Designing a minibinder against Hahella chejuensis acylphosphatase

The surface we are covering on acylphosphatase from Hahella chejuensis is made of loops, the start of a helix and a neighbouring strand. It offers a tryptophan surrounded by polar and charged groups, and our binder is a helical protein of 82 residues. Every structure and binding outcome here comes from computation, not experiment.

Target sequence: MKVQDKQHIRAWVSGKVQGVWYRNSTRQVAERLHVLGYAKNLPDGRVEVLAYGDTEAVNQLIDWLHDGPEAAIVTEVKTKQVEGETPPLGFEVC

Starting binder: MTEKEIERGKRDLMFAFARLVDLVDEDDSITFEQALHVSGLILLFGLRKGYLSEKEVRDLYPEQKGDLESLFARKAARKANY

This is the structural model for those sequences.
Amino acid sequence: MKVQDKQHIRAWVSGKVQGVWYRNSTRQVAERLHVLGYAKNLPDGRVEVLAYGDTEAVNQLIDWLHDGPEAAIVTEVKTKQVEGETPPLGFEVC
Amino acid sequence: MTEKEIERGKRDLMFAFARLVDLVDEDDSITFEQALHVSGLILLFGLRKGYLSEKEVRDLYPEQKGDLESLFARKAARKANY
């Protein structure tokens, strides 16, 4: 039986998203939604987010990424389904 | 203190850090050590006022430090290209 209630997504968040507590805010939302993964600063100024969990919970996290915390200005969120990877045991800021 | 007052205090601290980042980006005379020190004072203020728990400070300090490291790396790259 195919498990269609789980999603594994990688997102790239562009805008004013470093220097605004974006990664910690993302973790707080992910923890409330029971989504595993990470939020990581990229050298080009983007934030990379890995999200694994129930499809509805992951969709809610992705929707939130378009907003971010109040100090953030998000200009784009690109997503890609992840295959062949083991999700992390928690949600990390790195 | 109420939950609303705490959340407002946290928001103010977040904007204070964001503002510090903007100032550092605009002013090459500000060193990494100066910026890190001020960012730490923002967190200490939040702790003293009860806006942040000790756990929240432990979580935010490395994030703020990492954000500043990324900023200074980008500033250095811009200068090397001009």

The binder's first helix lies against target Trp21 and the loop from Pro69 to Ala71. Its third helix also meets Trp21 and makes polar contacts with target Arg23, Asn24 and their neighbours. Each trial mutates the working design, meaning the best one so far.

In the first helix, binder Met14 rests against target Trp21, Pro69, Glu70 and Ala71, and binder Phe17 against target Gly19 and Trp21. Does changing methionine 14 to lysine and phenylalanine 17 to glutamate enhance binding?

Result: No, it reduces predicted binding. Lys14 forms a salt bridge with target Glu70, but binder Arg11 loses its own, and the mutated positions no longer cover target Ala71 and Gly19. Charges may suit this patch less than nonpolar groups do, though we cannot separate the two mutations.

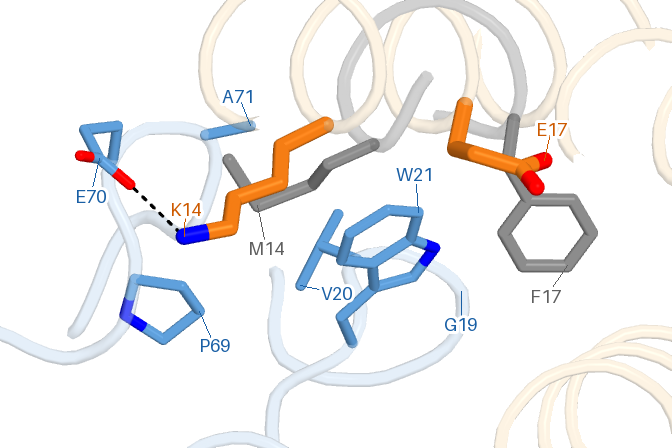
Methionine 14 to lysine and phenylalanine 17 to glutamate near target Trp21 and Glu70, with old side chains gray, new ones orange and target residues blue. The close-ups each come from a single predicted structure, whose polar contacts are dashed; the text goes by what most predictions agree on, which may be fewer bonds.

Binder Leu60, in the third helix, touches target Trp21 and Asn24. Is binding preserved when we change leucine 60 to isoleucine?

Result: Yes, essentially preserved in the prediction. Ile60 gives up Asn24 but keeps Trp21, perhaps the more useful contact. With nothing gained, leucine stays.

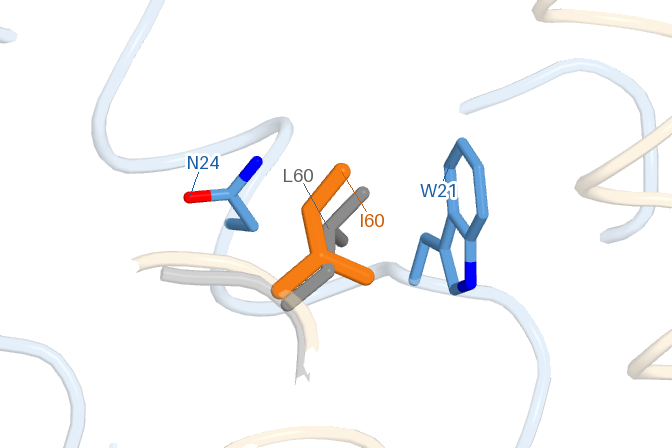
Leucine 60 to isoleucine beside target Trp21 and Asn24.

Farther along that helix, binder Arg74 hydrogen bonds to target Gln18. Would arginine 74 to asparagine compromise the binder's hold?

Result: Yes, the predicted loss is large, and the binder can no longer be placed reliably on the target. Asparagine may be too short to reach Gln18, but we have no trustworthy structure to check.

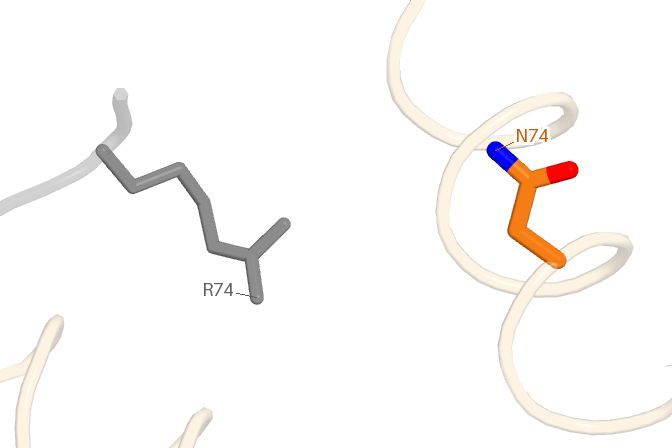
Arginine 74 to asparagine, with the old binder superimposed on the new pose.

Binder Arg58, also in the third helix, has no lasting contact with the target. What is the expected outcome of arginine 58 to lysine?

Result: Slightly improved predicted binding, and Lys58 enters the working design. It makes no consistent contact either, so the interface does not explain the gain.

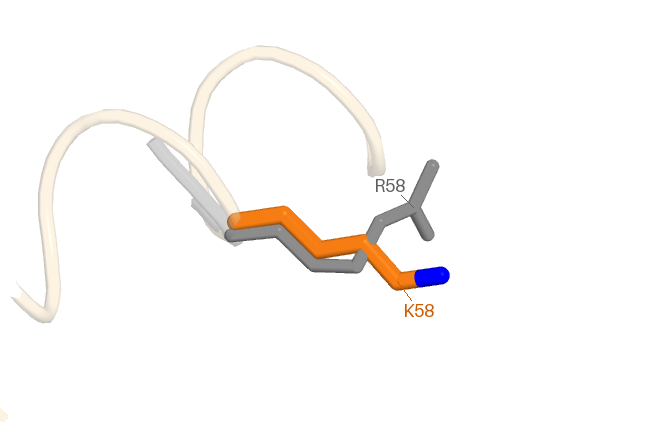
Arginine 58 to lysine on the binder.

Binder Ser70, in the same helix, grazes target Gln18 and Asn41. Does serine 70 to threonine enhance binding?

Result: No, modelled binding falls. Thr70 settles against Gln18, but binder Asp67 loses its packing there, binder Arg11 loses its salt bridge, and binder Lys55 approaches the like charge of target Arg27. The added methyl group may nudge the binder out of position.

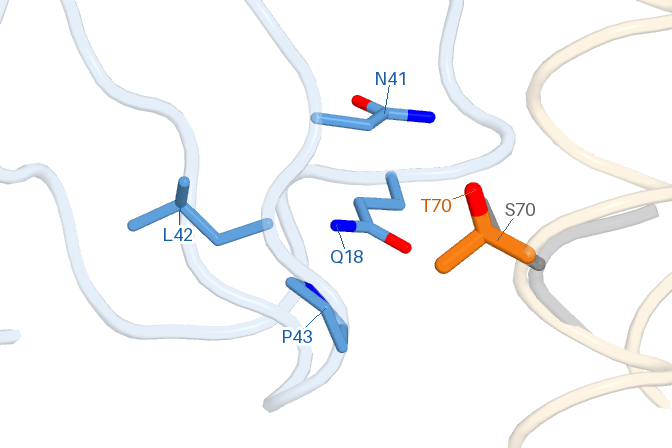
Serine 70 to threonine near target Gln18 and Asn41.

Back in the first helix, binder Val21 only brushes target Gly19. Is binding preserved with valine 21 to asparagine?

Result: No, it is predicted to drop sharply. Asn21 still hardly reaches Gly19, while binder Phe17 leaves that glycine and binder Gln64 loses its hydrogen bond to target Trp21. A polar amide probably pays for shedding water here without finding a partner.

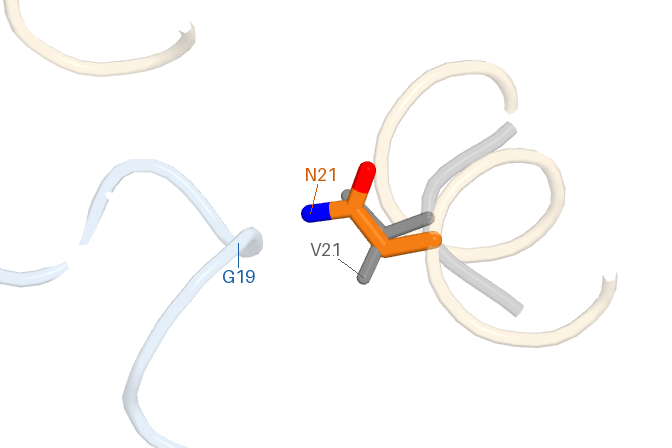
Valine 21 to asparagine beside target Gly19.

In the same helix, binder Phe15 lies against target Glu70 and Ala71, while binder Phe17 covers target Gly19 and Trp21. Would phenylalanine 15 to lysine with phenylalanine 17 to aspartate compromise the hold?

Result: Yes, the computed hold weakens. Lys15 makes a salt bridge with Glu70 and Asp17 a hydrogen bond with Trp21, but much of the rings' packing is gone. The polar contacts seem not to repay that loss, although neither mutation can be blamed alone.

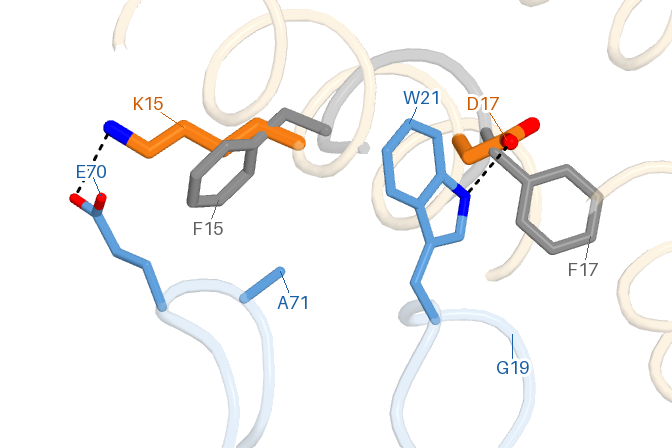
Phenylalanine 15 to lysine and phenylalanine 17 to aspartate near target Gly19, Trp21, Glu70 and Ala71.

Binder Lys10, earlier in the first helix, makes glancing contact with target Trp21. What should we expect from lysine 10 to isoleucine?

Result: Greatly diminished predicted binding, with no dependable arrangement of the complex. So faint a contact does not explain it. Possibly a nonpolar side chain that branches next to the backbone disturbs this stretch of helix.

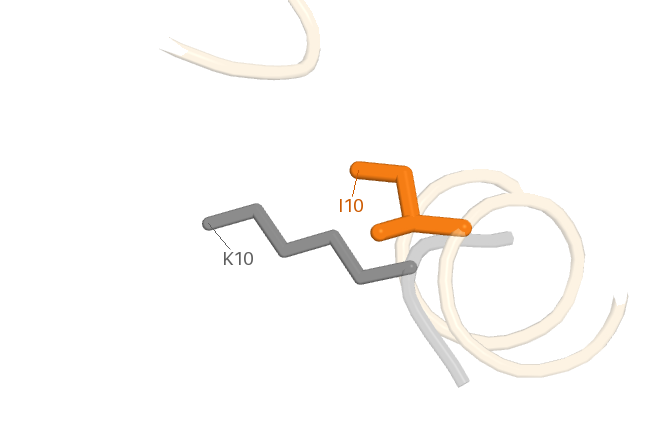
Lysine 10 to isoleucine, with the old binder overlaid on the new pose.

We return to binder Val21 and its light contact with target Gly19. Does valine 21 to phenylalanine enhance binding?

Result: Yes, it enhances predicted binding, and Phe21 joins the working design. The ring lies against target Gln18 and Gly19. Glycine leaves its backbone accessible, and a broad nonpolar ring plausibly covers it as neither valine nor asparagine can.

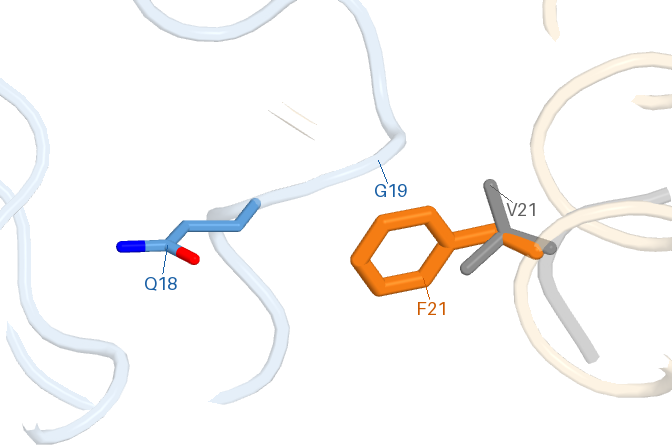
Valine 21 to phenylalanine beside target Gln18 and Gly19.

In the first helix, binder Arg11 leans on target Glu70 and forms a salt bridge with it, while binder Phe15 covers target Glu70 and Ala71. Is binding preserved with arginine 11 to tyrosine and phenylalanine 15 to isoleucine?

Result: No, it is greatly reduced in the model. Tyr11 touches Glu70 without pairing its charge, Ile15 scarcely reaches Ala71, and binder Met14 loses Glu70. Together the mutations appear to loosen the grip on this loop.

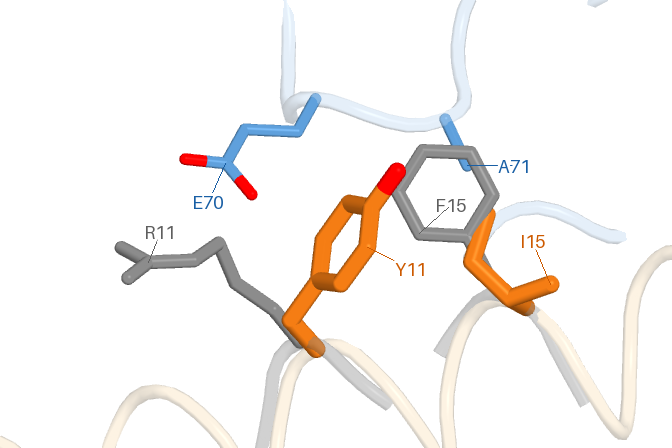
Arginine 11 to tyrosine and phenylalanine 15 to isoleucine near target Glu70 and Ala71.

Binder Arg19, in the first helix, has no stable target contact. Binder Asp67, in the third, sits against target Gln18 and Gly19, hydrogen bonds to the Gly19 backbone and Asn41, and pairs with Arg23. Would arginine 19 to tyrosine with aspartate 67 to phenylalanine compromise the hold?

Result: Yes, severely in the prediction, which yields no reliable complex. Phenylalanine can make none of the aspartate's polar bonds, so it is the likelier cause, though the pair leaves that unproven.

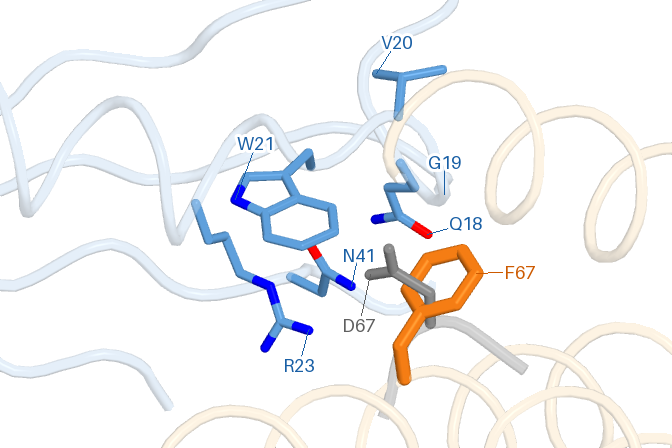
Aspartate 67 to phenylalanine among target Gln18, Gly19, Arg23 and Asn41.

Binder Ile42, in the second helix, makes no regular target contact, and binder Gly66, in the third, just skims target Arg23 and Asn41. What is the expected outcome of isoleucine 42 to methionine with glycine 66 to glutamine?

Result: Improved predicted binding, and both mutations carry forward. Gln66 lies along Arg23 and hydrogen bonds to it, while Met42 stays off the interface. The new contact may help, as may replacing a flexible glycine in a helix, but we cannot divide the credit.

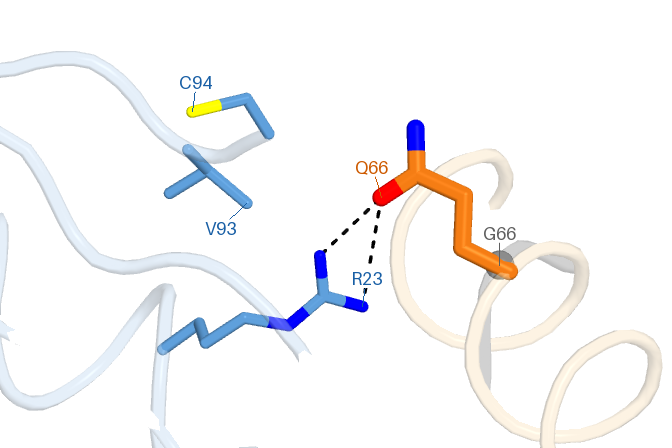
Glycine 66 to glutamine near target Arg23, Val93 and Cys94.

Binder Lys10 still sits at the fringe of target Trp21. Does lysine 10 to serine enhance binding?

Result: No, computed binding is about the same, and lysine stays. Ser10 grazes Trp21 too, while binder Met14 slips off target Pro69. The charge seems dispensable, which suggests that the earlier loss comes from isoleucine itself.

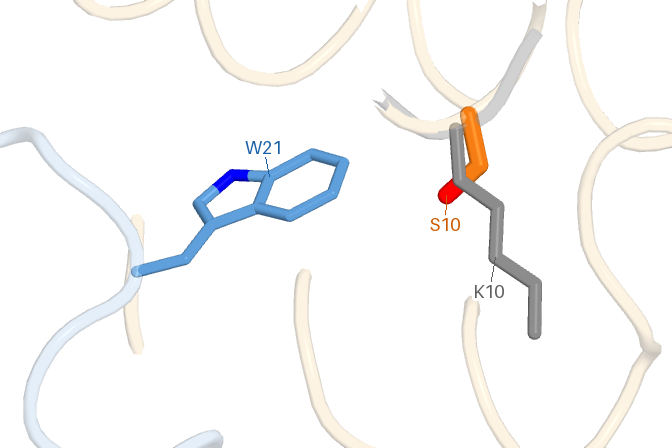
Lysine 10 to serine beside target Trp21.

Binder Met14 spans target Trp21, Pro69, Glu70 and Ala71. Is binding preserved with methionine 14 to glutamine?

Result: Yes, predicted binding is essentially preserved, and we keep methionine. Gln14 retains packing with Trp21 and Ala71 and hydrogen bonds to the backbone of Glu70 and Ala71. Those bonds may offset the packing it gives up.

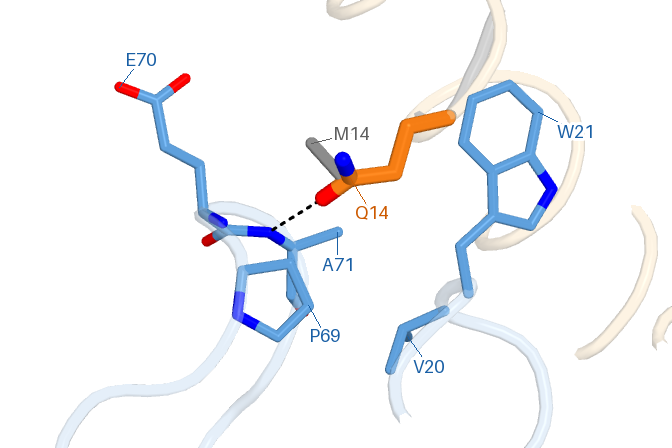
Methionine 14 to glutamine near target Trp21, Glu70 and Ala71.

Stay with binder Met14, between target Trp21 and the Pro69 to Ala71 loop. Would methionine 14 to isoleucine compromise the hold?

Result: Yes, the modelled hold is far weaker. Ile14 touches target Val20, Trp21, Pro69 and Ala71 but loses Glu70, and binder Lys55 nears target Arg27. Since glutamine is tolerated, a long, flexible shape may matter more here than nonpolar character alone.

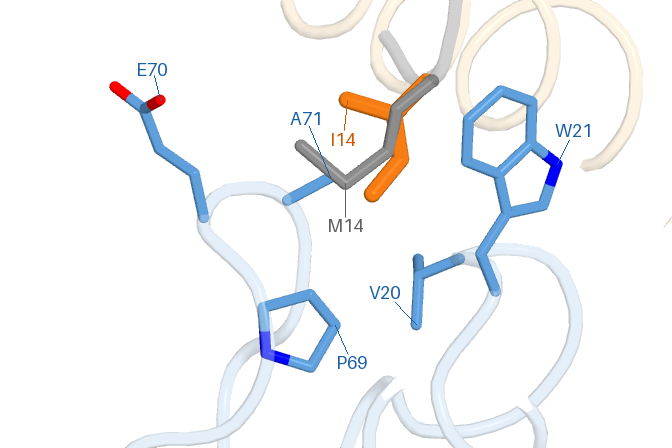
Methionine 14 to isoleucine near target Val20, Trp21, Pro69 and Ala71.

Binder Phe21 now covers target Gln18 and Gly19. What do we expect from changing phenylalanine 21 to valine again?

Result: Probably diminished binding, though this prediction is uncertain, and phenylalanine stays. Val21 only skims Gly19, and binder Gln66 loses its packing against target Arg23. This fits the idea that the ring's reach is useful.

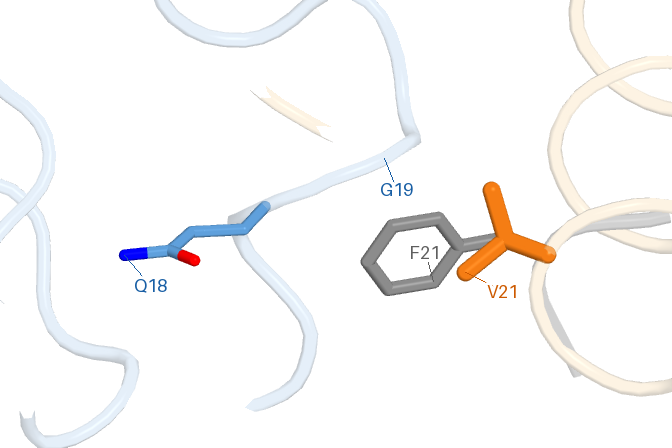
Phenylalanine 21 to valine beside target Gln18 and Gly19.

Binder Leu13, in the first helix, rests on target Trp21. Does leucine 13 to isoleucine enhance binding?

Result: No, predicted binding is practically unaltered, so leucine remains. Ile13 also meets Trp21, as binder Lys10 now does, while binder Met14 loses target Pro69. Either isomer apparently covers the tryptophan well enough.

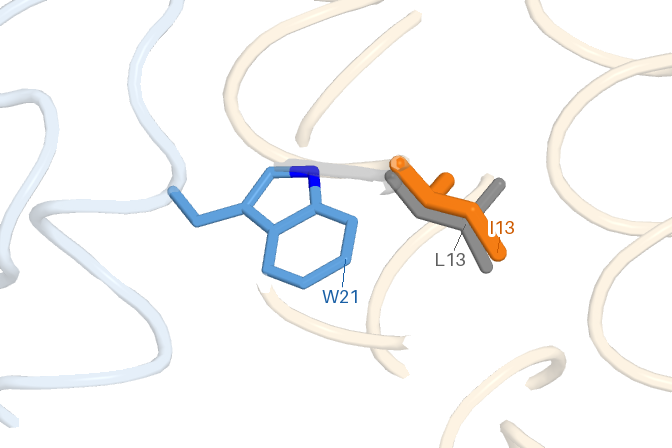
Leucine 13 to isoleucine beside target Trp21.

Binder Arg11 pairs with target Glu70, and binder Met14 reaches from that residue's loop to target Trp21. Is binding preserved with arginine 11 to lysine and methionine 14 to alanine?

Result: No, computed binding is reduced. Lys11 touches Glu70 without a salt bridge, and Ala14 reaches only Trp21. Despite new packing elsewhere, the shorter side chains probably leave the loop poorly held, though their separate effects are unknown.

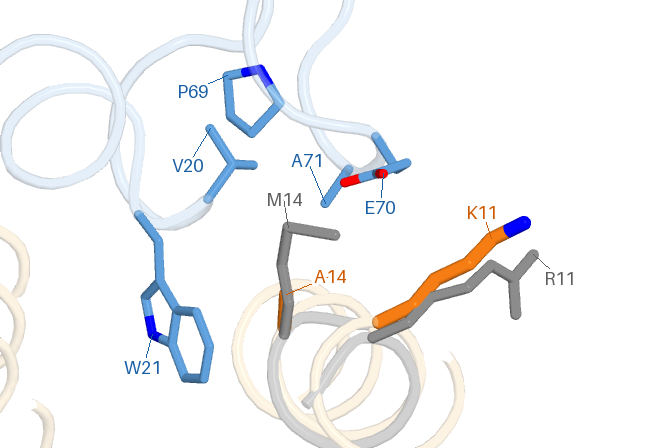
Arginine 11 to lysine and methionine 14 to alanine near target Trp21, Pro69, Glu70 and Ala71.

The best design therefore carries valine 21 to phenylalanine, isoleucine 42 to methionine, arginine 58 to lysine and glycine 66 to glutamine. It is predicted to bind far better than the starting binder, with a confidently modelled interface.

Final binder: MTEKEIERGKRDLMFAFARLFDLVDEDDSITFEQALHVSGLMLLFGLRKGYLSEKEVKDLYPEQKQDLESLFARKAARKANY

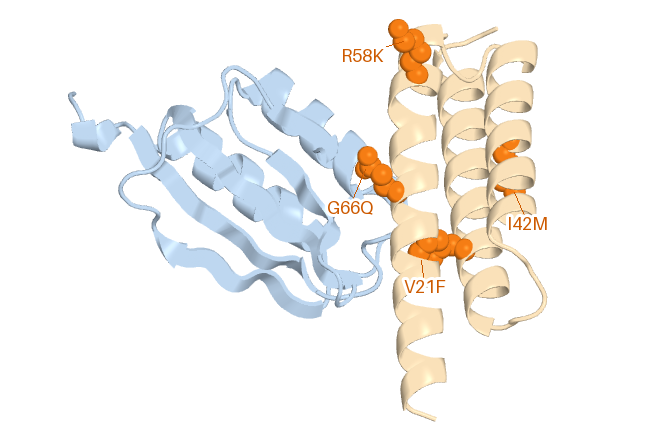
The whole final complex, with the target pale blue, the binder pale orange and side chains that differ from the start as orange spheres.

So what does this target want? Along the binder's first helix, the predictions favor broad, mostly nonpolar coverage: Leu13 and Met14 on target Trp21, Phe15 on target Glu70 and Ala71, and Phe17 and Phe21 over target Gly19, with binder Arg11 pairing the charge of Glu70. Binder position 21 does best with the aromatic ring. Position 14 accepts methionine or glutamine, while positions 13 and 60 accept leucine or isoleucine.

Along the third helix, the favored design is largely polar. Binder Asp67 and Gln66 engage target Arg23, and the long binder Arg74 reaches target Gln18. Binder Glu63 bonds to the backbone of target Tyr22 through Asn24, and binder Asp59 pairs with target Arg27, although no trial tests those two positions.

The predictions argue against isoleucine at binder position 10 or 14, asparagine at 21 or 74, and threonine at 70. With the caution that paired mutations require, they also discourage trading the first helix's nonpolar contacts for charges, losing the salt bridge to target Glu70, or putting a bulky nonpolar ring in place of binder Asp67.